# A nanobody against a PIN domain-containing protein

A leucine exposed on a helix, with a glutamate and a lysine for neighbours, marked the site on this PIN domain-containing protein from Candidatus Thermoplasmatota. The starting nanobody covered it and reached across a second helix to the acidic C-terminal tail. Every structure and binding outcome here was computed, and nothing was measured.

Target sequence: MRAVILDTNALMMPYQFGINIERELSRLLGVCRIIVPTAVVEEVEKLSQQDGEVGRAATLGLSIIKKRGFRLMECAHKGDDGVIEAALKVDGAIVTNDKELKQKAKELELSVIYLRGGNRLEMEEELL

Starting nanobody: EVQLVESGGGVVQPGGSLRLSCAASGFEDEINISYWYRQAAGIERELIARIVNEKRRPYVDSVKGRFTISRDNSENTMYLQMNSLRAEDTGLYYCAKILFDNDKHKIGLIWGQGTLVTVSS

Predicted starting complex, target first:
């Protein structure tokens, strides 16, 4: 069973692009563990307080975490480093469209799952 | 200070064996993911093996079955056992480990200086 780590960017995708993130992950990986670092939850909660599209995207993302029961994981680091820490600890792939996080993950031999064409998740596996 | 020191390189005939060591000091992080790279002349440094966890130690196809990565946590040392060596294994071998740089709030790789392996008749 493969583990996947969601960053803030990934949690905004359902609203922003109208995708079902669980269905796309299931298509790519079959049964997988979906993990959200607690620092990411905190960031999305802060964003949900904003007006407009960002607030609505974050609010939907939070609702999905709660209703689908995604596993939360506390990490020593925050932001991108927290996402990387989680992925390293569980040997998981990172779900993100953030260019810098993708490059950092690749440098550390972590697999990345990203949104392509606005409607499909694609996976870039580590080389080794 | 954080440091990695490779040793065990040398000259060996084809078919021979070498055991490389990578001694680590100054690391305080609980995450212990370790890597061996090699660099042949005129080629970019390539990852050849790593320890992801006790159950997952992937190898590049060209060394699979010949090289074994291992570690001794009580000595903070990682090893690369190289058997059935070939001329194309000649190169500079580097170990690397993940370091969380708490002062800069960044994660990255720390590298040793490398140890030379020459496979020659």
């Amino acid at each position: 069973m493969r583990a996947v780590i969601l960053d803030t960017n990934a949690l905004m995708m359902p609203y922003q692009f109208g995708i079902n993130i669980e269905r796309e992950l299931s298509r790519l990986l079959g049964v997988c563990r979906i993990i959200v670092p607690t620092a990411v939850v905190e960031e999305v909660e802060k964003l949900s307080q904003q007006d407009g599209e960002v607030g609505r995207a974050a609010t939907l993302g939070l609702s999905i975490i709660k209703k689908r029961g995604f596993r939360l994981m506390e990490c020593a680091h925050k932001g991108d480093d927290g996402v990387i820490e989680a992925a390293l600890k569980v040997d998981g792939a990172i779900v993100t469209n953030d260019k810098e996080l993708k490059q950092k993950a690749k440098e550390l031999e972590l697999s990345v799952i990203y949104l392509r064409g606005g409607n499909r998740l694609e996976m870039e596996e580590e080389l080794l | 200070e954080v440091q990695l020191v490779e040793s065990g390189g040398g000259v060996v005939q084809p078919g021979g064996s070498l055991r490389l060591s990578c001694a680590a000091s100054g690391f305080e992080d609980e995450i212990n993911i370790s890597y061996w790279y090699r660099q042949a002349a005129g080629i970019e440094r390539e990852l050849i093996a790593r320890i992801v966890n006790e159950k997952r130690r992937p190898y590049v196809d060209s060394v699979k079955g010949r090289f074994t990565i291992s570690r001794d946590n009580s000595e903070n040392t990682m090893y690369l056992q190289m058997n059935s060596l070939r001329a194309e294994d000649t190169g500079l071998y580097y170990c690397a480990k993940i370091l969380f740089d708490n002062d800069k709030h960044k994660i990255g790789l720390i590298w040793g200086q490398g140890t030379l392996v020459t496979v020659s008749s």

Numbering is sequential along each chain and follows no antibody scheme. The leucine was target Leu88, and binder Ile33, Ile98 and Phe100 initially lay against it.

## Arg56Glu and Gly108Arg

Binder Arg56, in CDR2, formed salt bridges with target Asp91 and Glu126, while Gly108, in CDR3, grazed target Leu108. With both replaced, the variant was predicted to bind about as well as the start, which remained the incumbent.

Neither new side chain held a steady contact. Binder Arg50 switched from target Glu126 to Asp91, and binder Tyr37 gained a hydrogen bond to target Glu109, which may have offset the lost bridges.

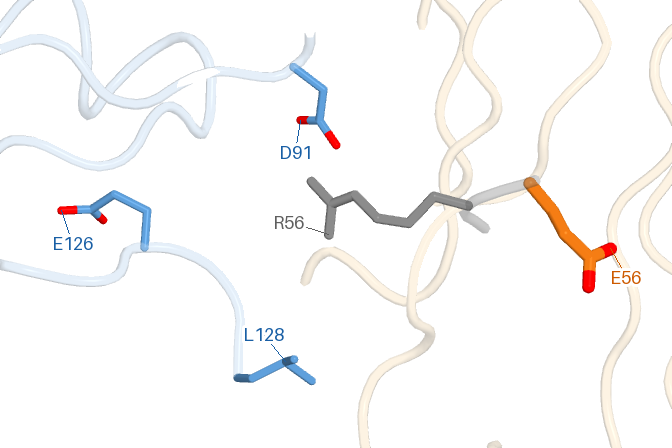
Arg56Glu near target Asp91, Glu126 and Leu128, with the old side chain gray, the new one orange and target residues blue. Throughout, dashed lines are the polar contacts of just the one model drawn; a bond that most other predictions lack is treated as absent in the text.

## Leu109Lys

Binder Leu109, in CDR3, rested against target Leu108. With lysine there, the nanobody was predicted to bind better, and this variant became the incumbent.

Lys109 kept that packing and added a salt bridge to target Glu109 and a hydrogen bond to the backbone of target Glu107. Its methylenes probably stood in for leucine while its amine reached polar partners, outweighing some losses elsewhere.

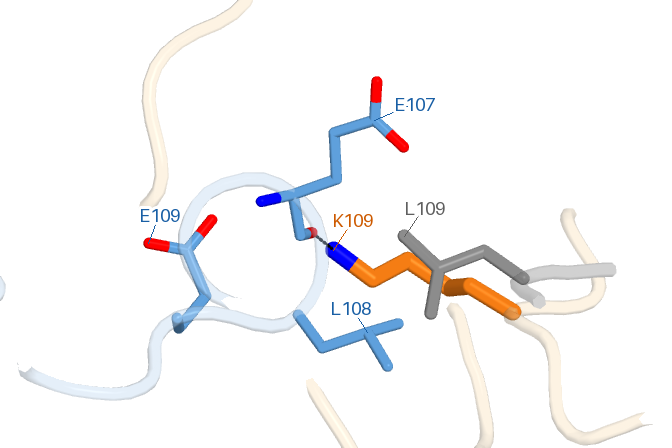
Leu109Lys beside target Glu107, Leu108 and Glu109.

## Arg50Leu and Arg56Ser

In the incumbent's CDR2, Arg50 hydrogen-bonded to the backbone of target Leu128, and Arg56 paired with target Asp91. The double replacement was predicted to bind far worse and was dropped.

No reliable complex emerged. Removing two positive charges opposite an acidic surface was a plausible cause, and the earlier tolerance of Arg56Glu cast more suspicion on position 50.

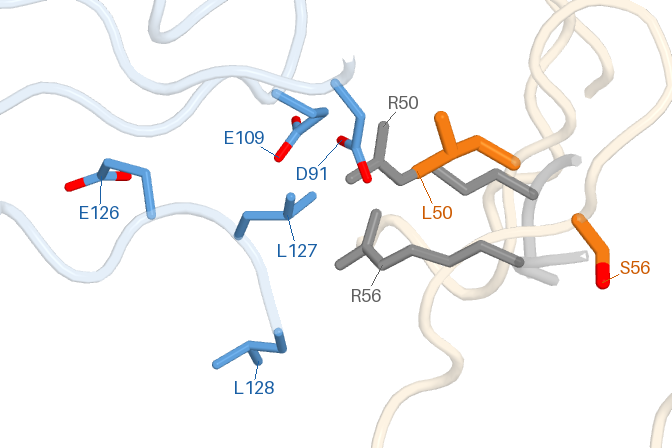
Arg50Leu and Arg56Ser with target Asp91, Glu109, Glu126, Leu127 and Leu128.

## Tyr35Met and Pro58Leu

Tyr35, in the binder's CDR1, hydrogen-bonded to the backbone of target Leu108 and leaned on target Glu109. Pro58, in CDR2, sat against target Leu128. This variant was predicted to bind worse, so the incumbent stood.

Leu58 still reached Leu128, but Met35 found no lasting partner, and binder Lys109 lost its packing on target Leu108. The missing tyrosine ring and hydroxyl seemed the likelier cause, though the proline replacement could have contributed.

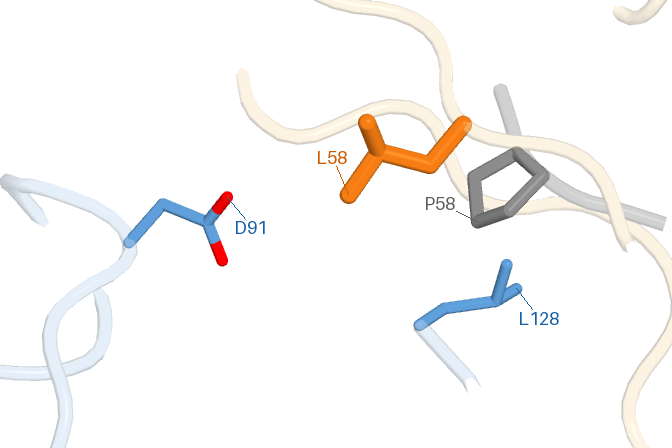
Pro58Leu near target Asp91 and Leu128.

## Ile31Pro and Arg56Tyr

Binder Ile31, in CDR1, touched target Lys89, while Arg56 lay against target Asp91 and bridged to its carboxylate. Predicted binding was worse, and neither replacement was kept.

Pro31 and Tyr56 retained the same packing partners, but tyrosine could not supply the salt bridge. Because Arg56 had been replaced before at no net cost, that loss was an incomplete explanation. Proline may also have constrained CDR1 unfavorably.

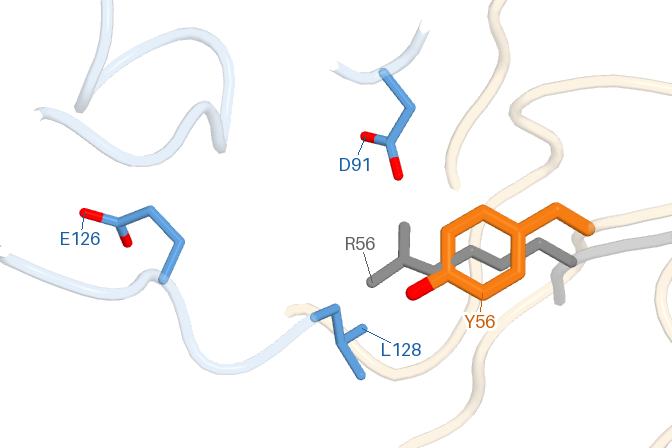
Arg56Tyr with target Asp91, Glu126 and Leu128.

## Arg50Asn and Asn102Ser

Both original binder residues made hydrogen bonds: Arg50 to the backbone of target Leu128, and Asn102, in CDR3, to target His77. The variant was predicted to bind far worse and was set aside.

The nanobody could not be placed with confidence. Asparagine lacks arginine's reach and charge, so position 50 was again suspect, although the shorter side chain at 102 could not be cleared.

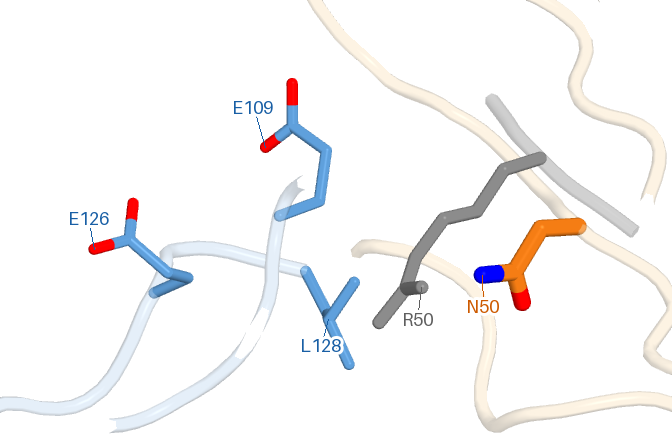
Arg50Asn with target Glu109, Glu126 and Leu128.

## Asp101Asn

Binder Asp101, in CDR3, only brushed target His77. Exchanging its carboxylate for an amide gave a variant predicted to bind worse, and the aspartate stayed.

Asn101 made the same marginal contact, so local contacts did not explain the result. The differences appeared in CDR2, where Arg50 and Arg57 took over from Arg56 in bridging to target Asp91, Val52 left that aspartate, and Arg50 lost its bond to the target's tail.

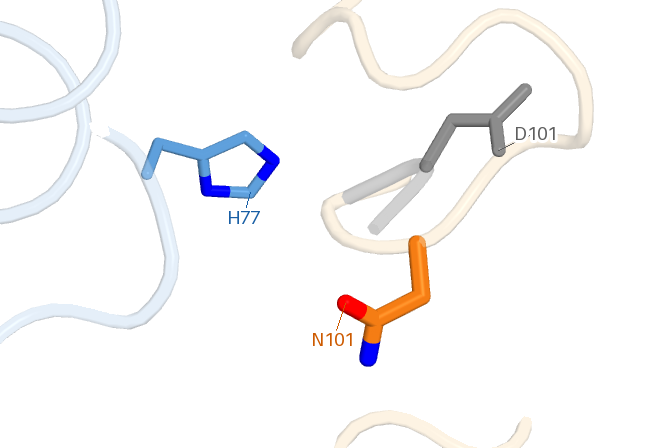
Asp101Asn beside target His77.

## Ile98Val and His105Ala

These two CDR3 residues made only glancing contacts, Ile98 with target Leu88 and Leu108, and His105 with target His77 and Asp81. The trimmed variant was predicted to bind better, and both replacements were carried forward.

Val98 still skimmed both leucines and Ala105 skimmed His77, while binder Tyr35 gained packing against target Leu108. Smaller side chains may have let their neighbours settle, but neither replacement could be credited alone.

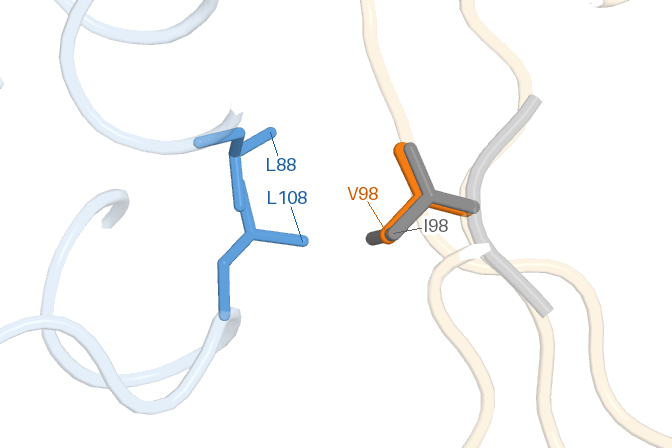
Ile98Val near target Leu88 and Leu108.

## Glu54Leu and Pro58Asn

In the binder's CDR2, Glu54 had no persistent target partner, and Pro58 lay on target Leu128. Together the replacements were predicted to make binding far worse, leaving the incumbent in place.

There was no trustworthy pose to inspect. Asparagine may have cost position 58 its rigidity and nonpolar contact, or leucine may have suited the loop poorly at 54.

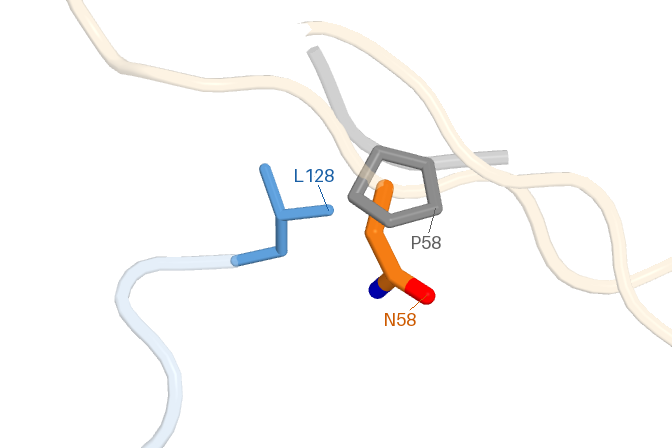
Pro58Asn with target Leu128.

## Pro58Gln and Phe100Val

Binder Pro58 contacted target Leu128. Phe100, in CDR3, covered target Glu85 and Leu88 and hydrogen-bonded through its backbone to target His77. This pair was predicted to bind far worse and was discarded.

Gln58 still met Leu128, but binder Arg50 and Arg56 both lost hydrogen bonds to that residue's backbone. Val100 kept only a faint contact with His77. Both ends of the interface appeared to have loosened, and either replacement could have been responsible.

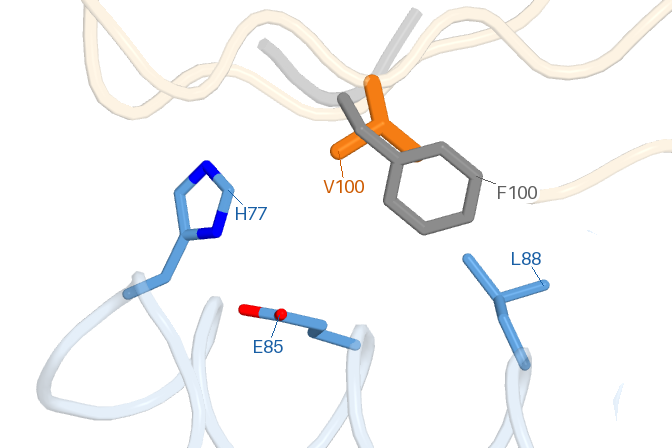
Phe100Val with target His77, Glu85 and Leu88.

## Ile107Lys and Gly108Lys

Ile107, in the binder's CDR3, nestled among target His77, Asp81, Ile84 and Glu85, with its backbone bonded to target Lys104. Binder Gly108 grazed target Leu108. With two lysines, the nanobody was predicted to bind far worse, and the incumbent was retained.

No convincing pose was found. Despite the nearby acids, the isoleucine's niche probably favored a branched hydrocarbon over a partly buried charge. The second lysine may have added crowding, though arginine had been tolerated there alongside Arg56Glu.

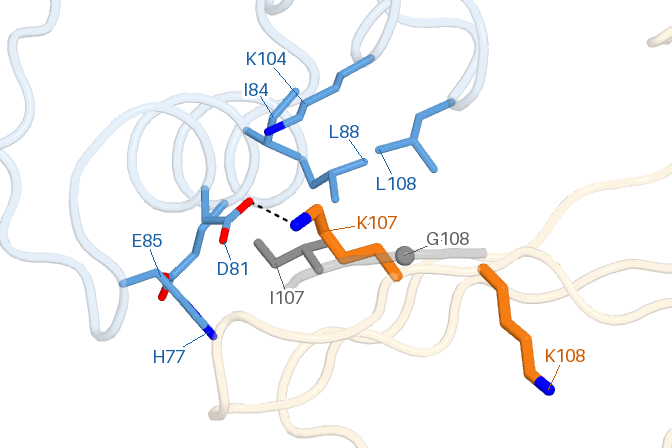
Ile107Lys and Gly108Lys with target His77, Asp81, Ile84, Glu85, Leu88, Lys104 and Leu108.

## Tyr35Asn and Arg50Glu

Binder Tyr35 lay across target Leu108 and Glu109 and bonded to the Leu108 backbone. Binder Arg50 bonded to the backbones of target Glu109 and Leu128. The variant was predicted to bind far worse and went no further.

Its placement was too uncertain for reading contacts. Glutamate would presumably be repelled by this acidic region and cannot donate arginine's hydrogen bonds, while asparagine was probably too short to substitute for tyrosine.

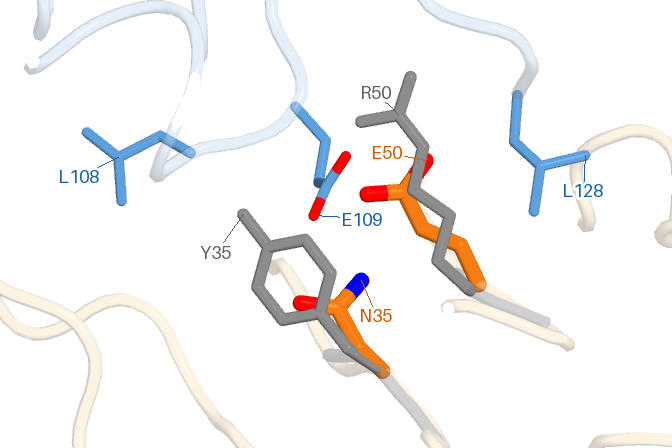
Arg50Glu and Tyr35Asn laid onto the earlier design's pose, with target Leu108, Glu109 and Leu128.

## Tyr35Trp and Gly108Thr

Both binder positions faced target Leu108, Tyr35 with packing and a hydrogen bond to its backbone, Gly108 with a light touch. Binding was predicted to be worse, and both original residues were kept.

Trp35 packed against target Leu108 and Glu109 but made no hydrogen bond, and Thr108 had no stable contact. Binder Arg56 also lost contacts. The result suggested that tyrosine's hydroxyl mattered along with its ring, although threonine's share was unknown.

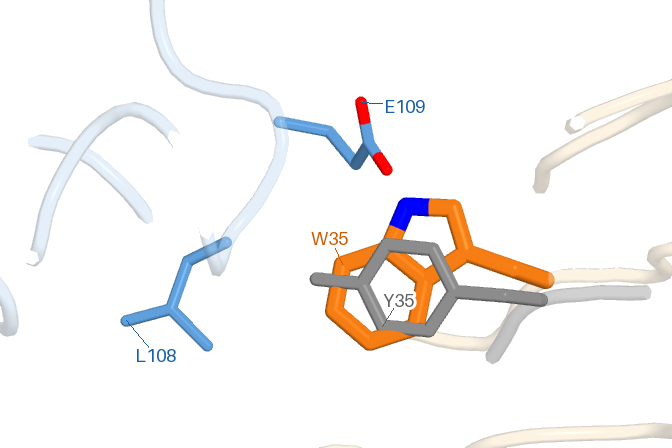
Tyr35Trp beside target Leu108 and Glu109.

## Phe100Val and Asp101Gly

Binder Phe100 rested on target Glu85 and Leu88, with a backbone bond to His77, while binder Asp101 now had no steady contact. This variant was predicted to bind better and became the incumbent.

Val100 kept Glu85 and the His77 bond but gave up Leu88, which binder Ile31 picked up. The backbones of binder Asn102 and Ala105 also bonded to His77, perhaps because glycine let the loop bend around it. Phe100Val had fared very differently with Pro58Gln, so either glutamine did that damage, or valine needed the adjacent glycine, or both.

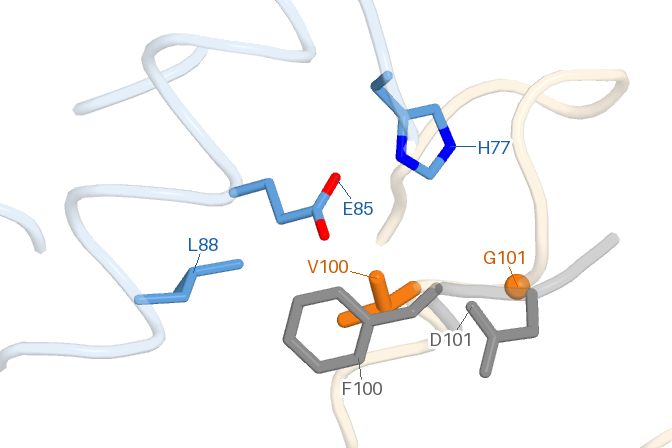
Phe100Val and Asp101Gly with target His77, Glu85 and Leu88.

## Ile33Val and Val52Gly

Binder Ile33, in CDR1, pressed on target Leu88, and Val52, in CDR2, on target Asp91. The smaller pair was predicted to bind better, and both replacements were adopted.

Val33 still reached Leu88, whereas Gly52 scarcely met Asp91. Binder Asn53 gained a hydrogen bond to the backbone of target Lys89, and framework Leu47 shifted from target Leu128 to Leu127. Removing a nonpolar branch beside a carboxylate may have let CDR2 reseat, though the two effects were not separated.

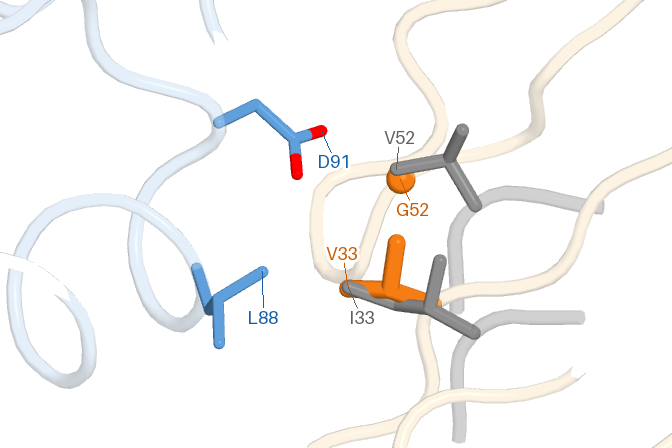
Ile33Val and Val52Gly with target Leu88 and Asp91.

## The resulting design

The best design carried Ile33Val, Val52Gly, Ile98Val, Phe100Val, Asp101Gly, His105Ala and Leu109Lys. It was predicted to bind far better than the start, with a confidently modelled interface.

Final nanobody: EVQLVESGGGVVQPGGSLRLSCAASGFEDEINVSYWYRQAAGIERELIARIGNEKRRPYVDSVKGRFTISRDNSENTMYLQMNSLRAEDTGLYYCAKVLVGNDKAKIGKIWGQGTLVTVSS

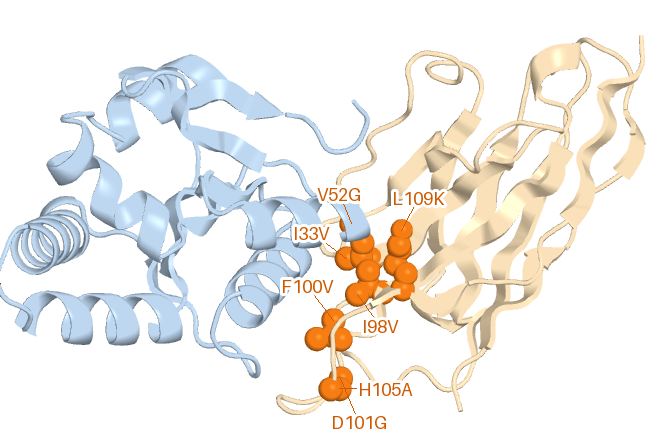
The final complex, with the target pale blue, the binder pale orange and side chains that differ from the start as orange spheres.

## What the predictions favored

At the centre, the predictions favored aliphatic side chains: binder Ile31, Val33 and Val98 around target Leu88, Val100 on target Glu85, and Ile107 beside target Ile84. Along target Glu107 to Glu109 they favored side chains that both packed and hydrogen-bonded, namely binder Tyr35, Tyr37 and Lys109. That lysine was the only gain traced to a single replacement.

The acidic tail suited positive charge, with binder Arg50 finally bridging to target Glu126, Arg56 to Glu125 and Glu126, and Pro58 packing alongside. Small residues at binder positions 52, 101 and 105 accompanied backbone hydrogen bonds from the loops to target Asp91 and His77.

The changes to avoid were replacements of binder Tyr35, Arg50 or Pro58, lysine at 107 and proline at 31, although each was seen only in a pair. Asparagine at 101 lowered predicted binding on its own.